Designing a nanobody against a Chloroflexota DUF7718 protein

A loop tyrosine stands out at this site, lying between an aromatic-rich strand and a helix studded with acidic side chains. The target is a DUF7718 domain-containing protein from Chloroflexota, possibly just one domain of it.

Target: MTEREFLIYLDPETRLCRYRHYHVSDGKEITEFRIQLEVLVKGEWYAVVRYDTAHGTPHRDILHPNGEQTKDWFEGYSVADVLTIGQSDIMENWPSYRDRFIKEMKK

Starting nanobody: QVQLQESGGGLVQPGGSLRLSCAASGSISIFNWMGWYRQPPGKQREWVATISSNGNTYYADSVKGRFAISRDNAKNTVYLQMNDLKPEDTAVYYCNAIRGRTRSWGQGTQVTVSS

Structure prediction before any mutation:
């Protein structure tokens, strides 16, 4: 069993948005992961979108400033496939996720 | 309940093209994720492509650059354009859709790539 953990700033010049990554591998397959987009707002880091394998089924959480979450469960998808989808989603779409979260905070 | 029906499969020579359709019995705009899986003969089902409600697309490495997923919400249909087909693309192709805990899978359409 191998664990991997790392952090990447998505906006390296301003360092307000980052990708947090964690996964476990058994040498053949990824068996667990948690990846998320985090944004810094007024000195505090907030998770904005997360993909993880909690309780065995891969899912995406949309996180809101009011504490509410919207979940989509990828039943029938493999762990590795959802990790690939989730990484691509965060890496390609983080500005939209950031802007949505910040807009919701100012309501 | 939204039901999904695949079509467009068939027999094609290597290097050929096919377009699969996944027609929904209701609005596909309610789903956050739609996609395609395939099951090759005697193998486990494997992911092919996924499209989000925002139109973002995601592909398995084995099909990247050859396949394109798209959606037409007005026709309640998701498409898989398959180009440069190879014998290893032979499989039953299944469409799926996800929102929350709700999921839907089609019954599949056969694609056979051989001389």
């Amino acid at each position: 069993m191998t664990e991997r953990e790392f952090l990447i700033y998505l906006d390296p010049e301003t360092r307000l948005c980052r990708y947090r990554h964690y996964h476990v591998s058994d040498g053949k397959e990824i068996t667990e992961f948690r990846i998320q987009l985090e944004v810094l707002v007024k000195g505090e880091w907030y998770a904005v979108v997360r993909y993880d394998t909690a309780h065995g089924t891969p899912h995406r959480d949309i996180l809101h400033p009011n504490g509410e979450q919207t979940k989509d469960w990828f039943e029938g998808y493999s762990v590795a496939d959802v990790l690939t989808i989730g990484q691509s989603d965060i890496m390609e779409n983080w500005p939209s996720y950031r802007d949505r979260f910040i807009k919701e905070m100012k309501k | 309940q939204v039901q999904l029906q695949e079509s467009g499969g068939g027999l094609v020579q290597p290097g050929g093209s096919l377009r699969l359709s996944c027609a929904a019995s209701g609005s596909i705009s309610i789903f956050n994720w739609m996609g395609w899986y395939r099951q090759p003969p005697g193998k486990q089902r494997e992911w092919v492509a996924t499209i989000s409600s925002n139109g973002n697309t995601y592909y398995a490495d084995s099909v990247k650059g050859r396949f394109a997923i798209s959606r037409d919400n007005a026709k309640n249909t998701v498409y898989l354009q398959m180009n440069d087909l190879k014998p290893e693309d032979t499989a039953v192709y299944y469409c799926n859709a996800i929102r929350g805990r709700t999921r839907s899978w089609g019954q599949g359409t056969q694609v056979t790539v051989s001389s």

All structures and binding outcomes here are a model's predictions, not measurements. Numbering runs sequentially along each chain, with no antibody scheme. Every residue named from Arg60 through Asn93 is the target's, and all changes are in the binder.

That tyrosine is Tyr77, met by the binder's Tyr37, Asn96 and Ile98. CDR1 faces the target's Asp72, CDR3 runs along Trp73 and Glu75, and CDR2 and framework Trp47 cover the helix. The starting design is the first lead.

Variant 1. Here's the takeaway for G35V with I98A: predicted binding deteriorates sharply, and no reliable complex emerges. In CDR3, Ile98 packs against the target's Phe74 and Tyr77, while Gly35 in CDR1 just grazes Tyr77. Alanine probably leaves a hollow beside those rings, and valine may crowd a tight spot.

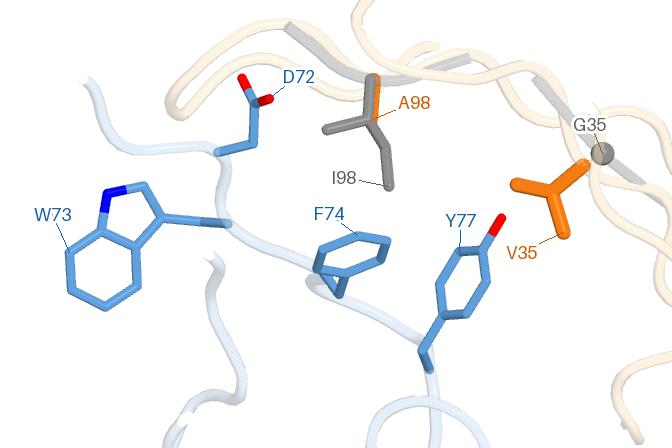
I98A and G35V overlaid on the lead's pose near Phe74 and Tyr77, with old side chains gray, new ones orange and target residues blue. Only one of the repeated predictions is pictured each time, with dashes for its possible hydrogen bonds; the discussion ignores those that don't recur across predictions.

Variant 2. W33D plus R103Y appears highly detrimental to modelled binding, leaving the pose uncertain. The lead's Trp33 in CDR1 lies against the target's Arg60, Asp72, Phe74 and Ile85 and hydrogen-bonds to Asp72. Aspartate would replace that broad ring with a negative charge beside another. In CDR3, tyrosine also cannot reproduce Arg103's salt bridge to the target's Glu75.

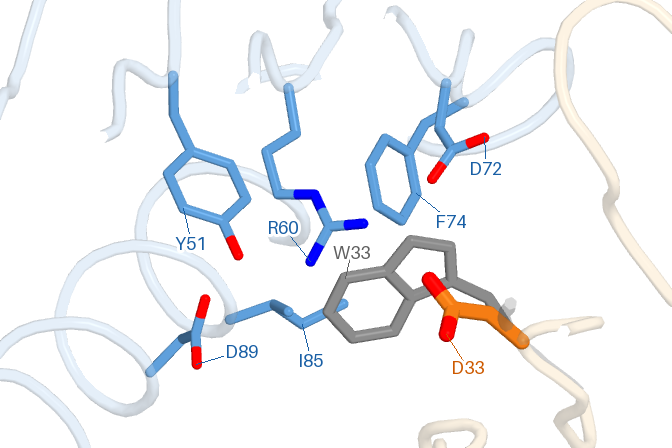
W33D overlaid on the lead's pose, with the target's Arg60, Asp72, Phe74 and Ile85.

Variant 3. With W33F and Y58F in place, the target is predicted to be engaged better than by the current lead, so both changes carry forward. Phe33 keeps the packing on the target's Arg60 and Phe74, and Phe58 in CDR2 still rests on Ile85, Ser88 and Asp89. The hydrogen bonds to Asp72 and Asp89 go, as does the salt bridge from the binder's Arg101 to Glu75, while Ile98 gains contact with Asp72. Ring packing may matter more here than those polar bonds, though the contacts don't fully explain the gain.

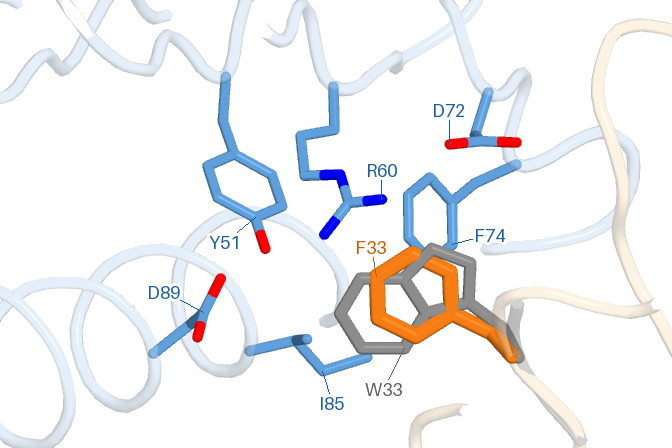
W33F among the target's Arg60, Asp72, Phe74 and Ile85.

Variant 4. For F33M with R101L, the takeaway is a steep predicted decline, with no dependable pose. Methionine is hydrophobic but lacks the flat face Phe33 offers the target's Arg60 and Phe74. Leucine lacks the reach and charge of CDR3's Arg101, which lies against the target's Trp73. Either loss could be responsible.

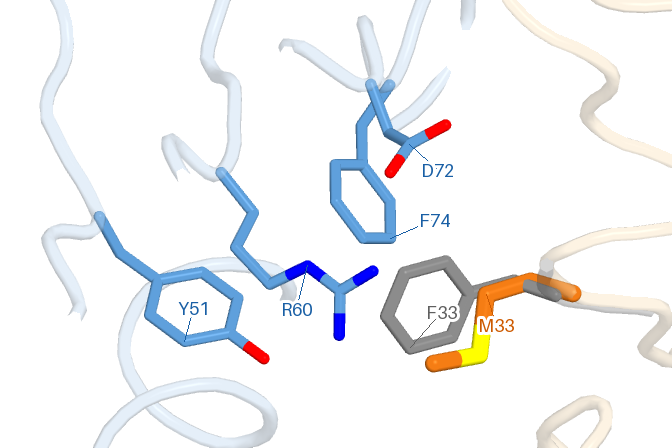
F33M overlaid on the lead's pose near the target's Arg60 and Phe74.

Variant 5. F58T with R101F looks strongly detrimental to predicted binding, and the model cannot settle on a placement. Threonine is probably too short to cover the target's Ile85, Ser88 and Asp89 as Phe58 does. Phenylalanine at 101 could in principle stack on Trp73, but it gives up the positive charge that suits an indole ring.

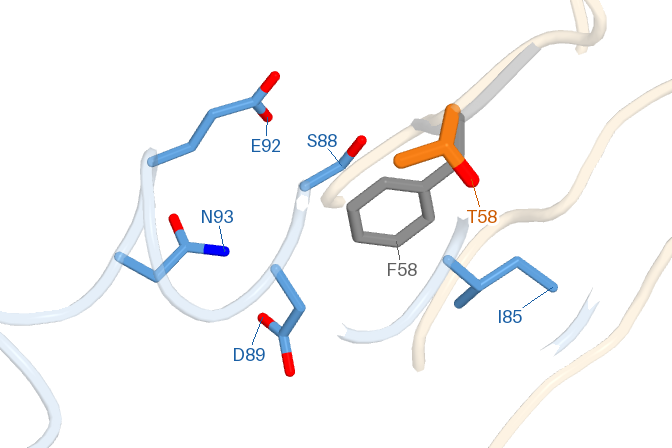
F58T overlaid on the lead's pose, beside the target's Ile85, Ser88 and Asp89.

Variant 6. With N32R and S52N, the modelled nanobody engages the target better, and this becomes the current lead. In CDR1, Asn32's hydrogen bond to the target's Asp72 becomes a salt bridge from Arg32, and Phe33 now packs on Asp72 too. In CDR2, Asn52 brushes Asp89, where serine had no steady contact. The charge pair is the likelier contributor, even with the target's positive Arg60 close by, but the changes are not tested separately.

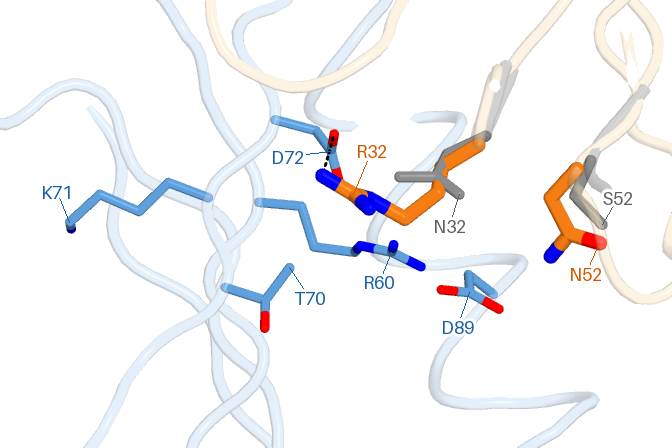
N32R and S52N with the target's Arg60, Asp72 and Asp89.

Variant 7. The takeaway for N56D with N96L is that predicted binding deteriorates. Asp56 in CDR2 keeps the hydrogen bond to the target's Asn93 but puts a negative charge near Asp89. Leu96 in CDR3 still packs on Tyr77, without asparagine's hydrogen bond. The binder's Trp47 and Thr50 pick up contacts with Tyr77, apparently too little to offset the repulsion, the lost bond or both.

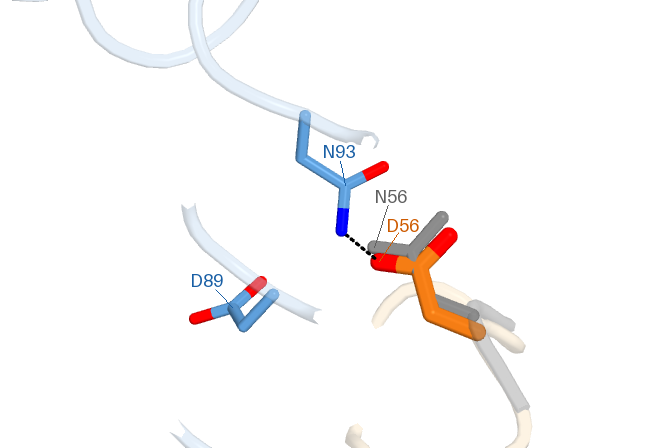
N56D beside the target's Asp89 and Asn93.

Variant 8. R32L with R101K appears very damaging in the model, which finds no trustworthy pose. Leucine cannot form the salt bridge to the target's Asp72. In the current lead, Arg101 lies on Trp73 and again pairs with Glu75. Lysine keeps its charge but loses the flat guanidinium group suited to stacking on a ring.

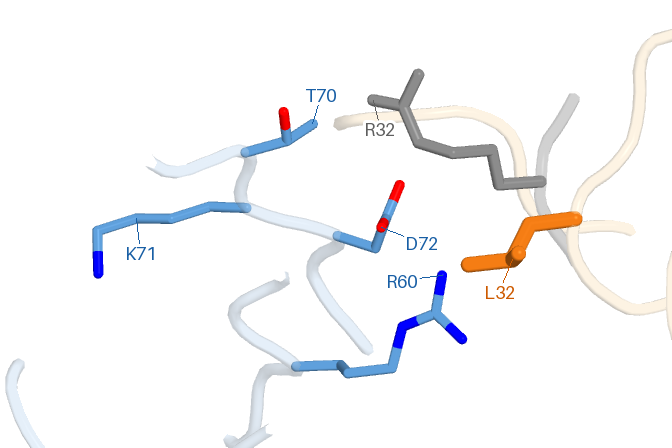
R32L near the target's Arg60, Thr70 and Asp72.

Variant 9. With R32K and N52G in place, predicted engagement is far poorer than the current lead's, and the pose is uncertain. Lysine could still pair with the target's Asp72, so charge alone may not be enough without arginine's two-pronged geometry. Alternatively, glycine may loosen CDR2, although Asn52 only brushes Asp89.

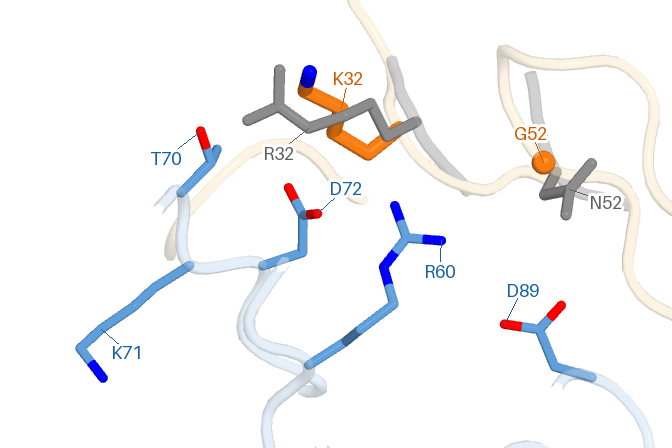
R32K and N52G with the target's Arg60, Asp72 and Asp89.

Variant 10. For R32F with N52Y, computed binding falls heavily and no convincing complex forms. Phenylalanine offers the target's Asp72 neither a charge nor a hydrogen bond. Tyrosine may be too bulky for the spot beside Asp89.

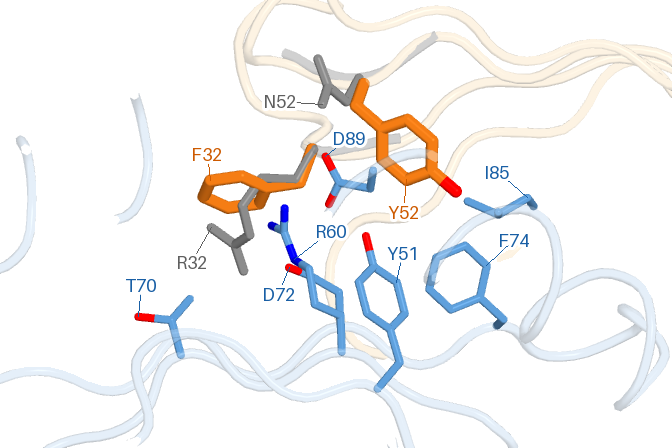
R32F and N52Y overlaid on the lead's pose, with the target's Arg60, Asp72 and Asp89.

Variant 11. R32Y with R101I appears severely detrimental to predicted binding, again without a reliable pose. Tyrosine can donate a hydrogen bond but cannot balance the charge on the target's Asp72. Isoleucine is short, branched and neutral, probably a poor match for Trp73 and Glu75.

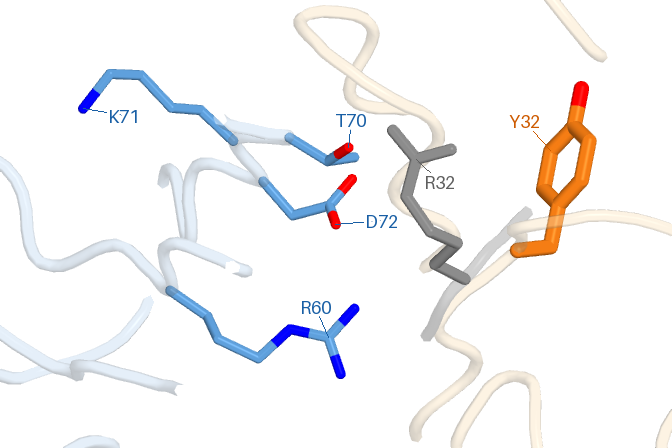
R32Y overlaid on the lead's pose near the target's Arg60 and Asp72.

Variant 12. With R32N and T57Y in place, the target is predicted to be engaged far worse than by the current lead. Asn32 trades the salt bridge for its original hydrogen bond to the target's Asp72. Tyr57 in CDR2 only skims Glu92, as threonine did, and neighboring Phe58 loses contact with Ile85. Asparagine served in earlier leads, so the tyrosine may share the blame; these modest shifts don't fully explain so large a drop.

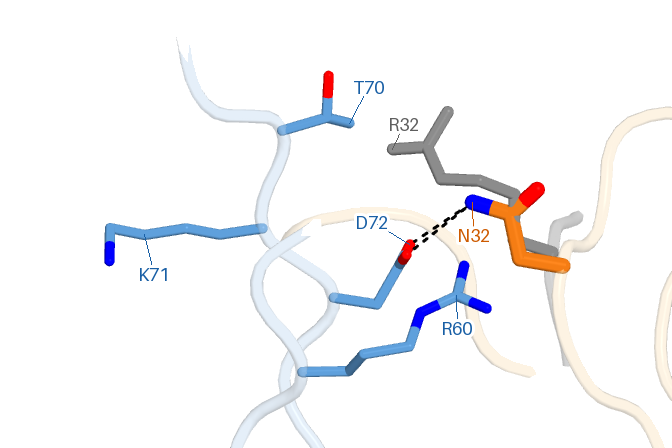
R32N beside the target's Arg60, Thr70 and Asp72.

Variant 13. Here's the takeaway for G35K with T50W: modelled binding deteriorates greatly, with no clear placement. Gly35 and CDR2's Thr50 both lightly touch the target's Tyr77, and Thr50 also grazes Ile85. Light contact need not mean spare room. These large side chains probably collide with the target, and lysine may bury an unpaired charge.

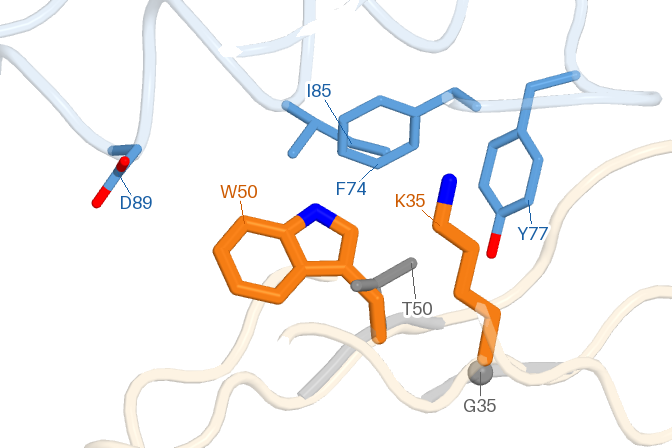
T50W and G35K overlaid on the lead's pose near the target's Tyr77 and Ile85.

Variant 14. R32G with G100I looks very harmful to predicted binding, and the pose is unresolved. Glycine at 32 removes the salt bridge to the target's Asp72. Gly100 in CDR3 uses its backbone to hydrogen-bond with Asp72 and the backbone of Trp73, a close approach that branched isoleucine could obstruct.

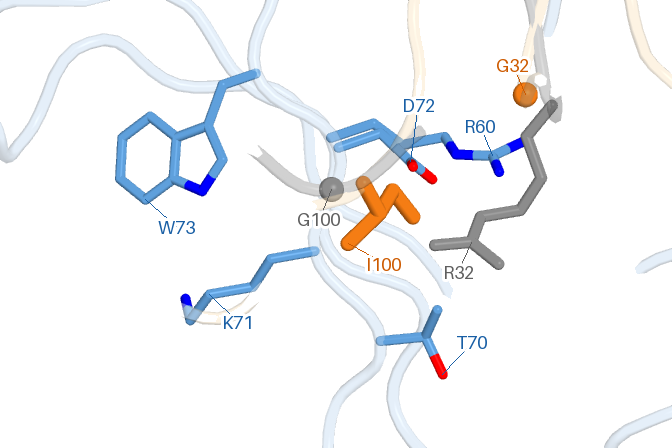
G100I and R32G overlaid on the lead's pose, with the target's Asp72 and Trp73.

Variant 15. With N56I and R101W, modelled engagement falls far below the current lead's, and no credible pose remains. Isoleucine cannot make Asn56's hydrogen bond to the target's Asn93. Tryptophan offers Trp73 a large ring but gives Glu75 no countercharge.

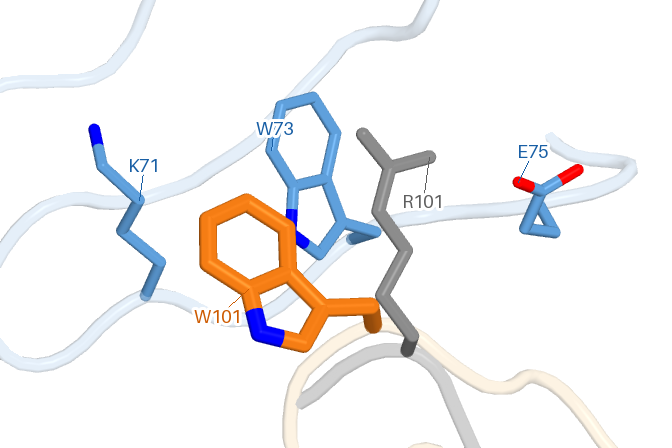
R101W overlaid on the lead's pose beside the target's Trp73 and Glu75.

Variant 16. The takeaway for G55N with R103T is that predicted binding improves, so both are kept. Position 55 in CDR2 has no steady target contact before or after. Arg103 by now only packs on the target's Glu75; threonine keeps that contact and adds a hydrogen bond to the backbone of Trp73. Framework Trp105 also gains one to the backbone of Glu75. A shorter side chain plausibly lets CDR3 sit closer, though an indirect effect of Asn55 can't be excluded.

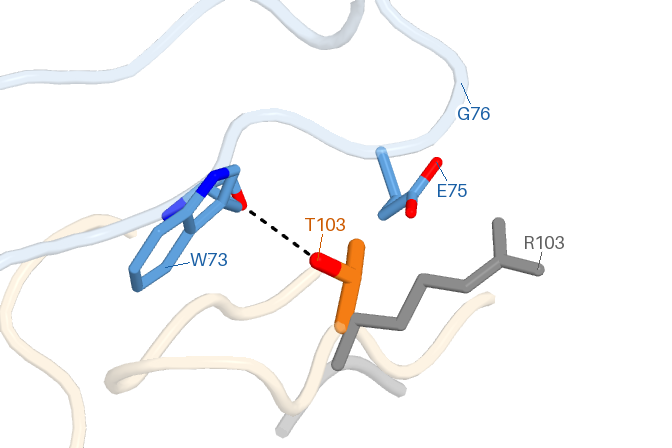
R103T with the target's Trp73, Glu75 and Gly76.

Variant 16 is the best overall, combining N32R, W33F, S52N, G55N, Y58F and R103T. Its interface is modelled with confidence, and its predicted binding is far better than the start's.

Final nanobody: QVQLQESGGGLVQPGGSLRLSCAASGSISIFRFMGWYRQPPGKQREWVATINSNNNTFYADSVKGRFAISRDNAKNTVYLQMNDLKPEDTAVYYCNAIRGRTTSWGQGTQVTVSS

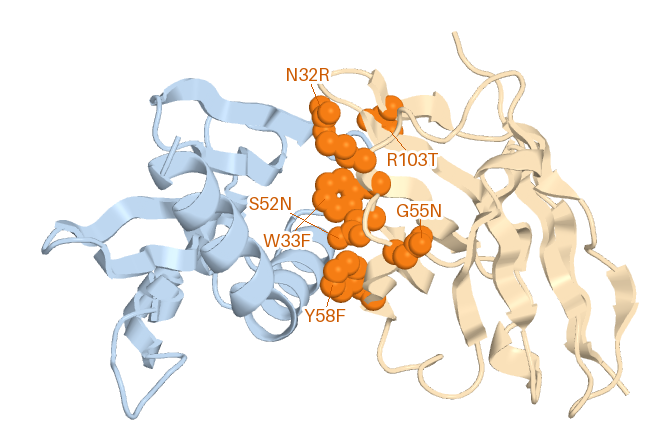
The final complex, with the target pale blue, the binder pale orange and side chains that differ from the start as orange spheres.

So what does this target want? Since the changes come in pairs, single-position preferences are inferences. The predictions favor Arg32 pairing with the target's Asp72, Phe33 against Arg60 and Phe74, and Phe58 on the helix at Ser88 and Asp89. In CDR3 they favor a bulky hydrophobe such as Ile98 over Phe74 and Tyr77, Gly100 for backbone bonding, Arg101 on Trp73, and small, polar Thr103 reaching the target's backbone. Neutral amides at 56 and 96 suit Asn93 and Tyr77. Framework Tyr37, Arg45, Trp47 and Trp105, never varied, complete the modelled interface.

The predictions argue against bulk at 35, 50 and 100, negative charge facing the target's Asp72 or Asp89, and losing the rings at 33 and 58. Every variant replacing Arg32 or Arg101 is predicted to bind far worse, even those using lysine.